# Editing a nanobody against a cupin

The target is a cupin from Alphaproteobacteria.

Target sequence: MTMPTVSLFEQAAELAHAVLADWGAVPEPLGDEISHTSGRILTGGGGQFPESGYWRCTPGSWRCEIARAEFCQFLEGECTYTSDDGEIIEIRGGDTAWFPEGWKGRCDVRRTMGKTYVIL

Starting nanobody, numbered sequentially along the chain: QVKLEESGGGSVQTGGSLRLTCAASGRTDSIYSQGWFRQAPGKEREFVSGIMLIGGMIGYADSVKGRFTISRDNAKNTVDLQMNSLKPEDTAIYYCAATDRPKFLTDADSYDYWGQGTQVTVSS

The predicted pose of the binder on its target:
Amino acid sequence: MTMPTVSLFEQAAELAHAVLADWGAVPEPLGDEISHTSGRILTGGGGQFPESGYWRCTPGSWRCEIARAEFCQFLEGECTYTSDDGEIIEIRGGDTAWFPEGWKGRCDVRRTMGKTYVIL
Amino acid sequence: QVKLEESGGGSVQTGGSLRLTCAASGRTDSIYSQGWFRQAPGKEREFVSGIMLIGGMIGYADSVKGRFTISRDNAKNTVDLQMNSLKPEDTAIYYCAATDRPKFLTDADSYDYWGQGTQVTVSS
């Protein structure tokens, strides 16, 4: 038996320039500009939680529903999250956010977003 | 290489509920996304709901939001569609679909594997 190994993103900010796996368009676009996503898995995935990785999302507006609590360290971009209750959260590169399980709203991406994240 | 089998269809009255289950077998470790589509007589097959197995994103057609809930059980390799507050307009054959490549979740042409379908009938 071997010890479990560490998964590592060296220089995660450099993933903004990396070729990433295509994760497809957002499922619920809200306008004519359709956000497209791409990423790289660090841990989990395929429906296995916790999931962590790097996520990129191009400009567009889309329905955002957070089924599982999620930690996000945004590294670049500019977007607005608006909850169904009307709370407005402006996000830029450098911001850190915790989205509680069950948060629902919309995301309006103005400049391509990049984040590292953990979905619990 | 992936086989999909739907179950849980049937007849209910308006306002009723049904739960559809899609069981996947074969090379299920390769599945990237799963979705539910439906086709009423004389209409095109339309997207109902879908789930991405990476990133956890879920989508719903506008016509079912708030009434239908998609969920996945990785241990059983099943994807369920809980359908509440059913209307006669929901009457259709419901198909489970899956793809092993990143594609548009809402586009039927993006899915490579399909079940045989299960009939849902909602009476007035």
């Amino acid at each position: 038996m071997t010890m479990p190994t560490v998964s590592l993103f060296e220089q995660a900010a450099e993933l903004a320039h990396a070729v990433l796996a295509d994760w497809g368009a957002v499922p619920e676009p809200l306008g004519d500009e359709i956000s497209h996503t791409s990423g790289r898995i660090l841990t989990g995935g395929g429906g296995q939680f916790p999931e962590s990785g790097y996520w990129r999302c191009t400009p567009g507006s889309w329905r955002c529903e957070i089924a599982r609590a999620e930690f996000c360290q945004f590294l670049e971009g500019e977007c607005t999250y608006t909850s169904d209750d009307g709370e407005i959260i402006e996000i830029r590169g450098g911001d850190t956010a915790w989205f509680p399980e069950g948060w629902k709203g919309r995301c309006d991406v103005r400049r391509t977003m990049g984040k590292t994240y953990v979905i619990l | 290489q992936v086989k999909l089998e739907e179950s849980g269809g049937g007849s209910v009255q308006t306002g009723g509920s049904l739960r559809l289950t899609c069981a996947a077998s074969g090379r299920t470790d390769s599945i990237y996304s799963q979705g539910w589509f439906r086709q009423a007589p004389g209409k095109e097959r339309e997207f109902v709901s879908g789930i991405m197995l990476i990133g956890g994103m879920i989508g719903y057609a506008d016509s079912v939001k708030g009434r239908f809930t998609i969920s996945r059980d990785n241990a059983k390799n099943t994807v369920d569609l809980q359908m509440n507050s059913l209307k006669p307009e929901d009457t259709a054959i419901y198909y489970c679909a899956a793809t092993d490549r990143p594609k548009f979740l809402t586009d039927a042409d993006s899915y490579d594997y399909w079940g045989q379908g299960t009939q849902v009938t909602v009476s007035s």

All structures and binding outcomes here are predictions from modeled complexes, not measurements.

## Step 1: Arginine in place of Leu105

With arginine in place of Leu105 in the binder's CDR3, the interface is predicted to become weaker. Leucine rests against target Pro27, whereas the variant has no reliable bound pose. A charged side chain probably makes a poor partner for the nonpolar proline ring. The starting design remains the template, the best design so far.

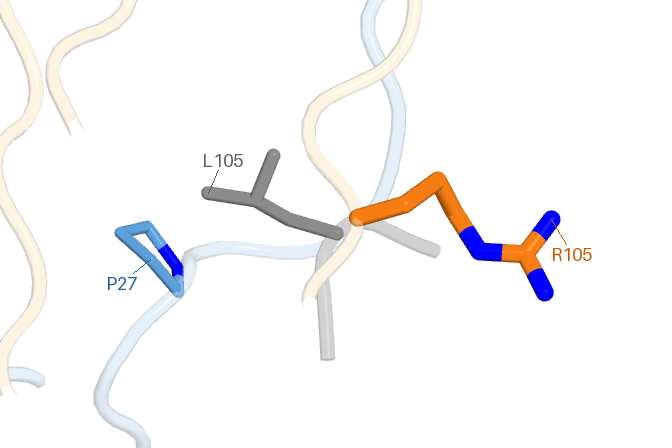
Arginine (orange) in place of Leu105 (gray) is shown with target Pro27 (blue). These views use one predicted model apiece and draw its polar contacts as dashes; only those that persist from model to model count as bonds in the text.

## Step 2: Arginine in place of Tyr32

Predicted binding worsens with arginine in place of Tyr32 in CDR1. Tyrosine only grazes target Asp22 and Trp23. Although arginine could in principle pair with the aspartate, the variant cannot be placed confidently on the target, and such faint original contacts do not explain why.

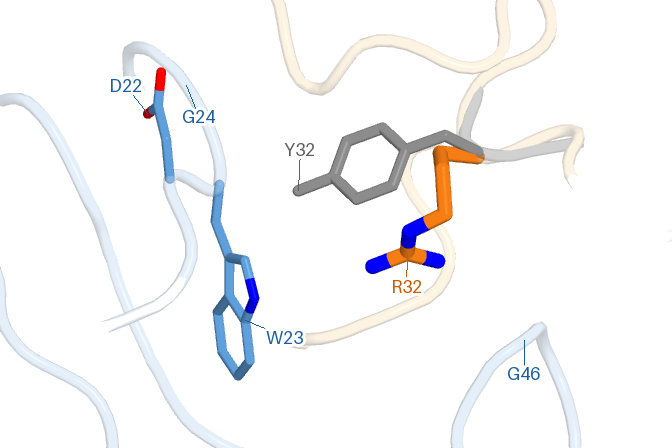
Arginine in place of Tyr32 is overlaid on the template's pose, with target Asp22, Trp23, Gly24 and Gly46.

## Step 3: Asparagine in place of Leu53

Asparagine in place of Leu53 in CDR2 yields a binder expected to grip less firmly than the template. Leucine lies against target Gly46 and makes backbone-to-backbone hydrogen bonds with Gly46 and Gly47. The variant finds no convincing pose, suggesting that a polar amide substitutes poorly for leucine beside this loop.

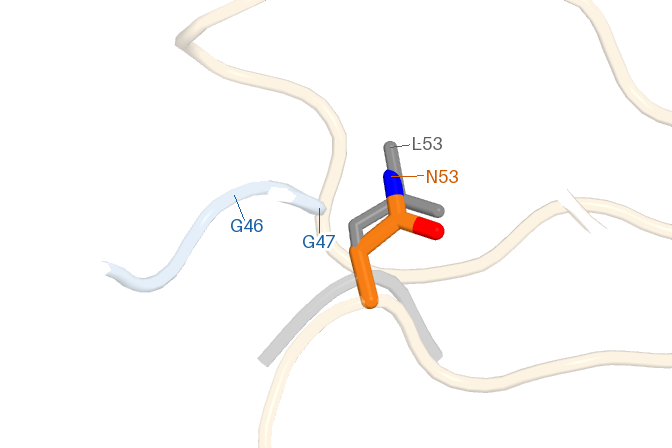
Asparagine in place of Leu53 appears with target Gly46 and Gly47.

## Step 4: Threonine in place of Phe104

With threonine in place of Phe104 in CDR3, the modeled interface is about as strong as before. Phenylalanine touches target Ala25, while threonine makes no lasting contact and the pose shifts. The ring appears dispensable here, but without a gain the template stays unchanged.

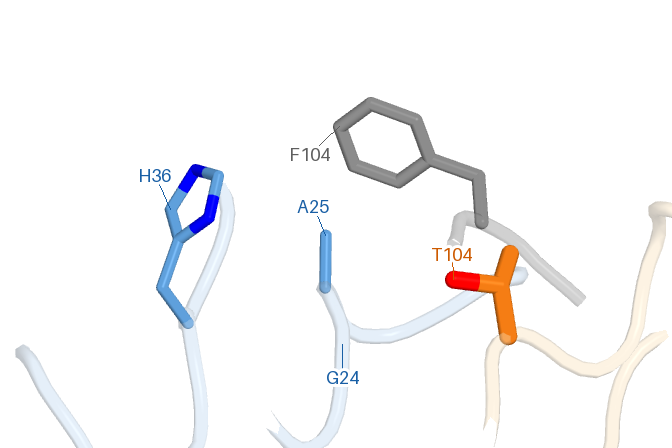
Threonine in place of Phe104 appears with target Gly24, Ala25 and His36.

## Step 5: Glutamate in place of Leu105

Computed binding worsens with glutamate in place of Leu105. Leucine's contact with target Pro27 again gives way to an uncertain pose. Both charges fare poorly, which points to a preference for nonpolar surface here.

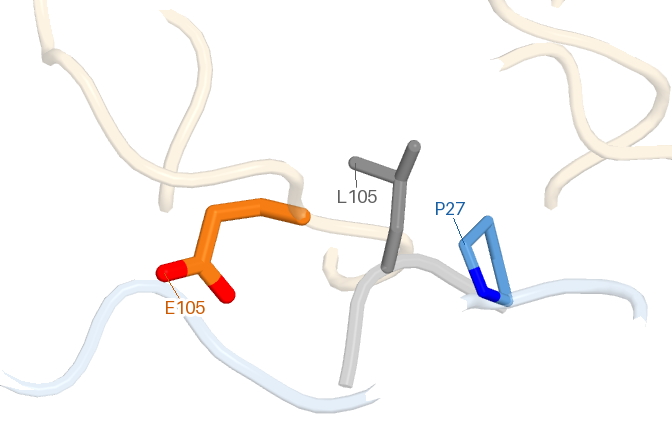
Glutamate in place of Leu105 appears with target Pro27.

## Step 6: Tyrosine in place of Gly56

Tyrosine in place of Gly56 in CDR2 yields a binder predicted to grip far more firmly. Glycine has no persistent contact, but tyrosine reaches target loop residues Phe49, Ala67 and Arg68. Binder Met52 also gains contact with target Pro27, and binder Ile54 with target Gly45. The broad aromatic ring probably covers surface that glycine leaves unused, and is well suited to lie against phenylalanine and arginine. This variant becomes the template.

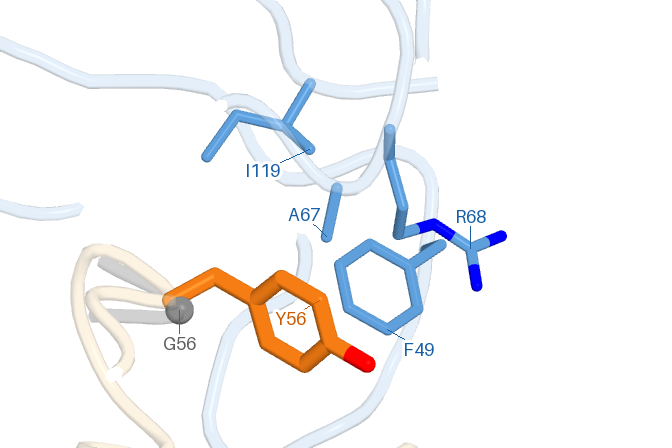
Tyrosine in place of Gly56 appears with target Phe49, Ala67, Arg68 and Ile119.

## Step 7: Isoleucine in place of Met57

With isoleucine in place of Met57 in CDR2, the interface is expected to become much weaker. Methionine nestles against target Val26, Pro27 and Trp62, whereas isoleucine keeps only Pro27. Binder Asp62 also comes near the like-charged target Glu28. Both side chains are hydrophobic, so the likely difference is methionine's longer, more flexible reach.

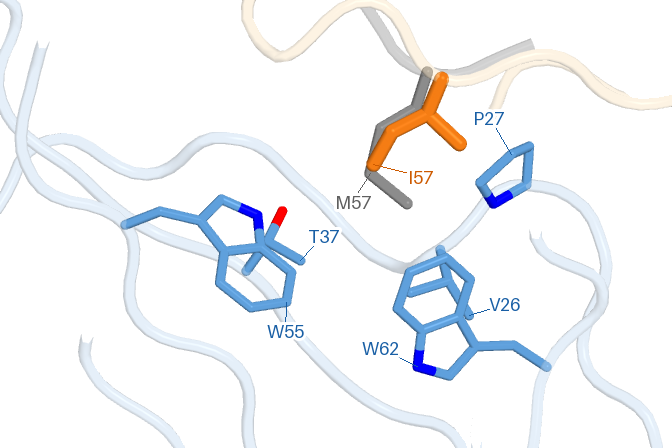
Isoleucine in place of Met57 appears with target Val26, Pro27, Thr37, Trp55 and Trp62.

## Step 8: Valine in place of Met57

Predicted binding worsens sharply with valine in place of Met57. Of methionine's three target partners, only Pro27 remains. Binder Met52 also loses its contact with that proline, and binder Tyr60 its backbone hydrogen bond to target Glu28. Shorter side chains that branch near the backbone seem unable to fill this site.

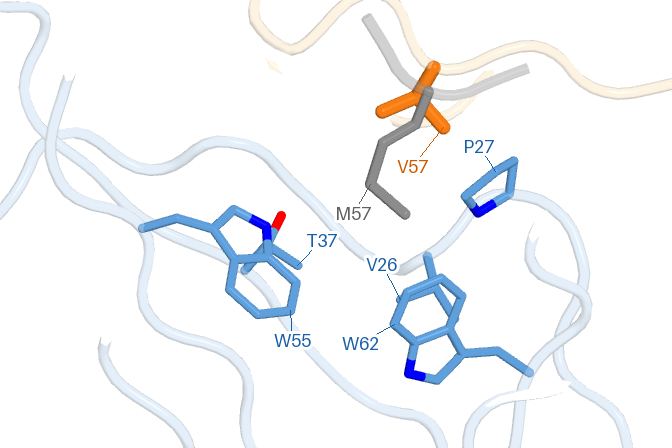
Valine in place of Met57 appears with target Val26, Pro27, Thr37, Trp55 and Trp62.

## Step 9: Leucine in place of Ile54

Leucine in place of Ile54 in CDR2 yields a binder expected to grip more firmly. Both isomers touch target Trp23, Ile41 and Gly45. Elsewhere, binder Met52 and Phe104 gain contacts with target Ala25 and His36, respectively. However, binder Leu53 loses its hydrogen bond to target Gly47, and binder Asp62 approaches target Glu28. Moving the branch point may let the surrounding interface settle well enough to outweigh these costs. The edit joins the template.

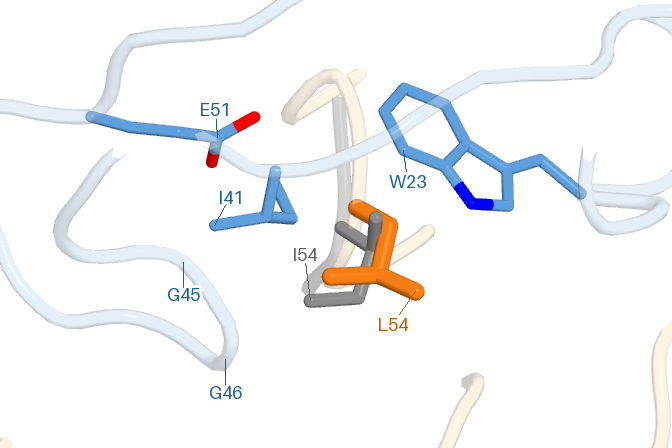
Leucine in place of Ile54 appears with target Trp23, Ile41, Gly45, Gly46 and Glu51.

## Step 10: Threonine in place of Leu53

With threonine in place of Leu53, the computed interface becomes weaker. Threonine preserves both the backbone hydrogen bond and the packing with target Gly46, so the contacts do not explain the decline. Leucine's larger nonpolar surface may matter.

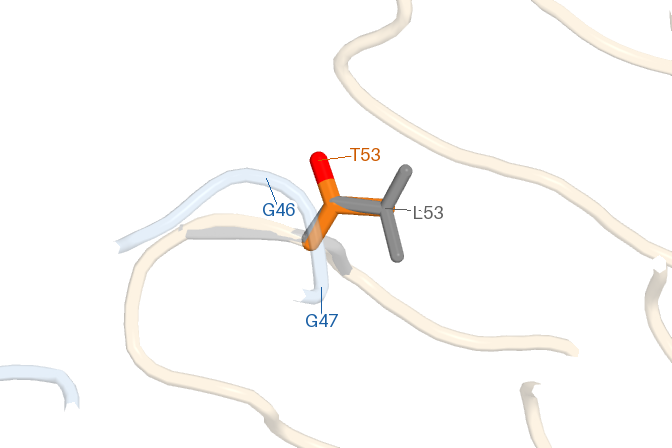
Threonine in place of Leu53 appears with target Gly46 and Gly47.

## Step 11: Tyrosine in place of Ile58

Modeled binding worsens with tyrosine in place of Ile58 in CDR2. Isoleucine only skims target Pro27, Glu28 and Ala67. Tyrosine lies against target Glu65 and Ala67 and hydrogen-bonds to the Glu65 backbone. Two like-charge pairings also disappear, binder Asp62 with target Glu28 and binder Lys65 with target Arg63, though binder Met52 loses target Ala25. These mostly favorable changes leave the outcome largely unexplained.

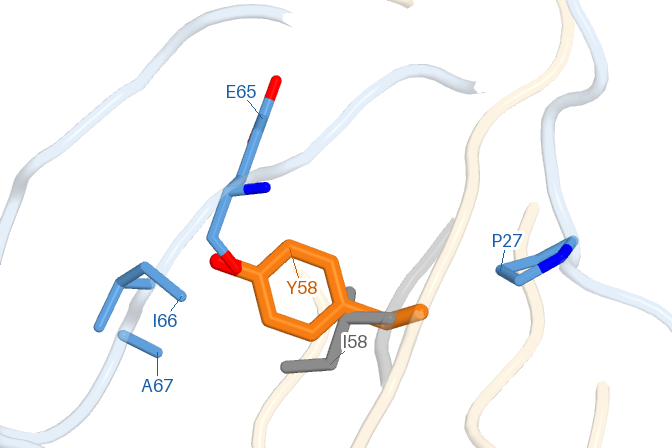
Tyrosine in place of Ile58 appears with target Pro27, Glu65, Ile66 and Ala67.

## Step 12: Methionine in place of Gly59

Methionine in place of Gly59 in CDR2 yields a binder predicted to grip less firmly. Methionine presses on target Pro27 and Glu28, which glycine scarcely reaches, and binder Tyr32 and Arg72 gain contacts with target Trp23 and Phe49, respectively. In exchange, binder Met52 loses target Ala25, binder Asn74 stops packing against target Gly47, and binder Tyr60 loses its hydrogen bond to target Glu28. The added bulk may push the binder out of a better fit.

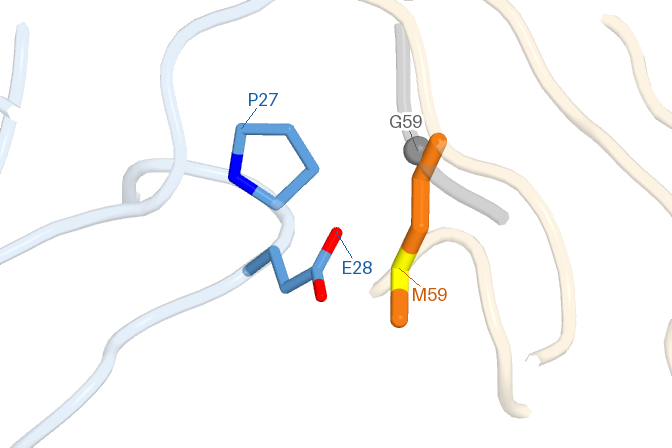
Methionine in place of Gly59 appears with target Pro27 and Glu28.

## Step 13: Alanine in place of Gly55

With alanine in place of Gly55 in CDR2, the predicted interface is neither clearly stronger nor weaker. Alanine keeps the backbone hydrogen bond to target Glu51 and adds contact with target Trp23, while binder Met52 loses target Ala25. Gain and loss may roughly cancel. The template keeps glycine.

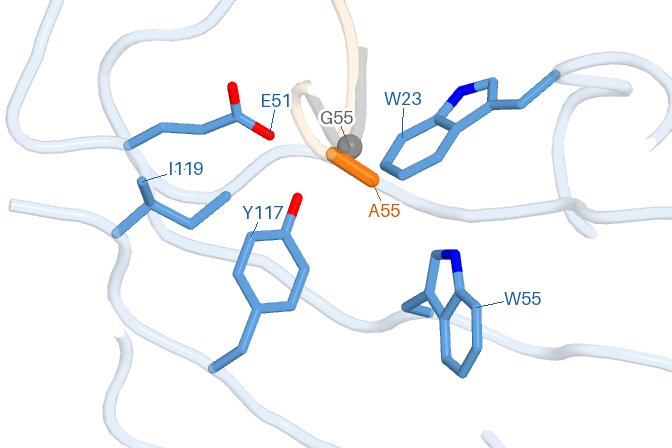
Alanine in place of Gly55 appears with target Trp23, Glu51, Trp55, Tyr117 and Ile119.

## Step 14: Threonine in place of Tyr32

Computed binding improves with threonine in place of Tyr32. Tyrosine brushes target Asp22 and Trp23, and threonine has no consistent target contact, so the benefit is probably indirect. Binder Asp62 no longer sits close to target Glu28, which may ease repulsion, and a compact residue may fit here more easily than tyrosine or arginine. The edit is carried into the template.

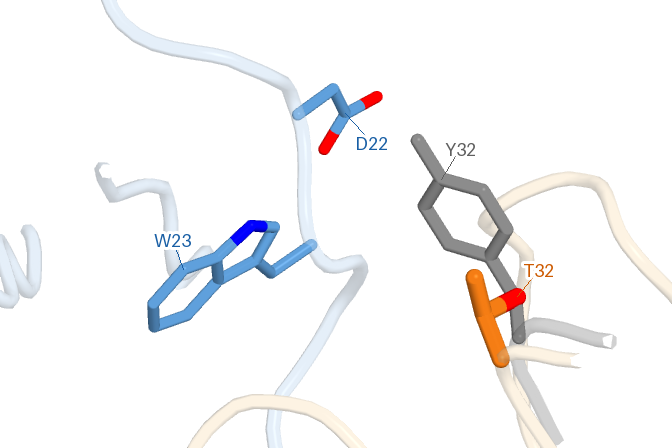
Threonine in place of Tyr32 appears with target Asp22 and Trp23.

## Step 15: Serine in place of Leu53

Serine in place of Leu53 yields a binder expected to grip far less firmly. Like leucine, serine touches target Gly46 and shares a backbone hydrogen bond with it, so the contacts offer no explanation. Together with asparagine and threonine, it suggests that polar side chains cannot replace leucine's hydrophobic bulk. The template keeps leucine.

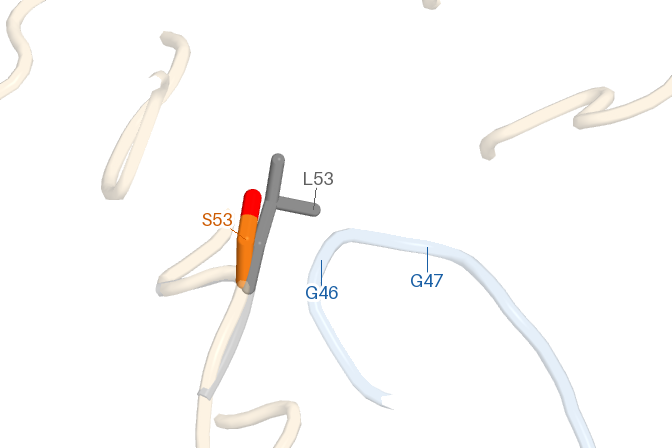
Serine in place of Leu53 appears with target Gly46 and Gly47.

## The final design

The best design carries tyrosine in place of Gly56, leucine in place of Ile54 and threonine in place of Tyr32. It is predicted to bind far better than the starting nanobody, with a confidently modeled interface.

Final sequence: QVKLEESGGGSVQTGGSLRLTCAASGRTDSITSQGWFRQAPGKEREFVSGIMLLGYMIGYADSVKGRFTISRDNAKNTVDLQMNSLKPEDTAIYYCAATDRPKFLTDADSYDYWGQGTQVTVSS

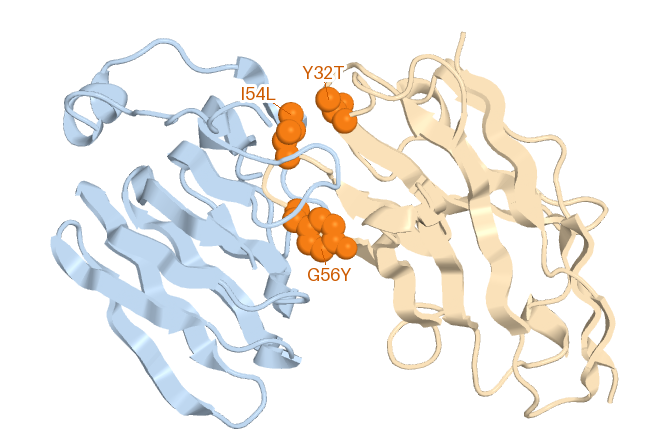
The final complex shows the target in pale blue and the binder in pale orange, with side chains that differ from the start as orange spheres.

## What this target wants from a binder

The predictions favor a largely hydrophobic CDR2 at the center of the interface. Aromatic Tyr56, the source of the largest gain, covers target Phe49 and Arg68. Long, flexible Met57 reaches target Val26, Pro27 and Trp62. Leucine is preferred at binder position 54, against target Trp23, Ile41 and Gly45, and at position 53, beside target Gly46.

Around this center, binder Met52, Pro102, Phe104 and Leu105 add nonpolar contacts, although Phe104 appears replaceable in the starting design. The backbones of binder Gly55 and Tyr60 hydrogen-bond to target Glu51 and Glu28, respectively, and binder Lys65 forms a salt bridge with that same Glu28.

At the other binder positions tested, the predictions favor compact threonine at 32, glycine or alanine at 55, isoleucine over tyrosine at 58, and glycine over methionine at 59. They disfavor either charge at 105, arginine at 32, polar residues at 53, and shorter, branched side chains at 57.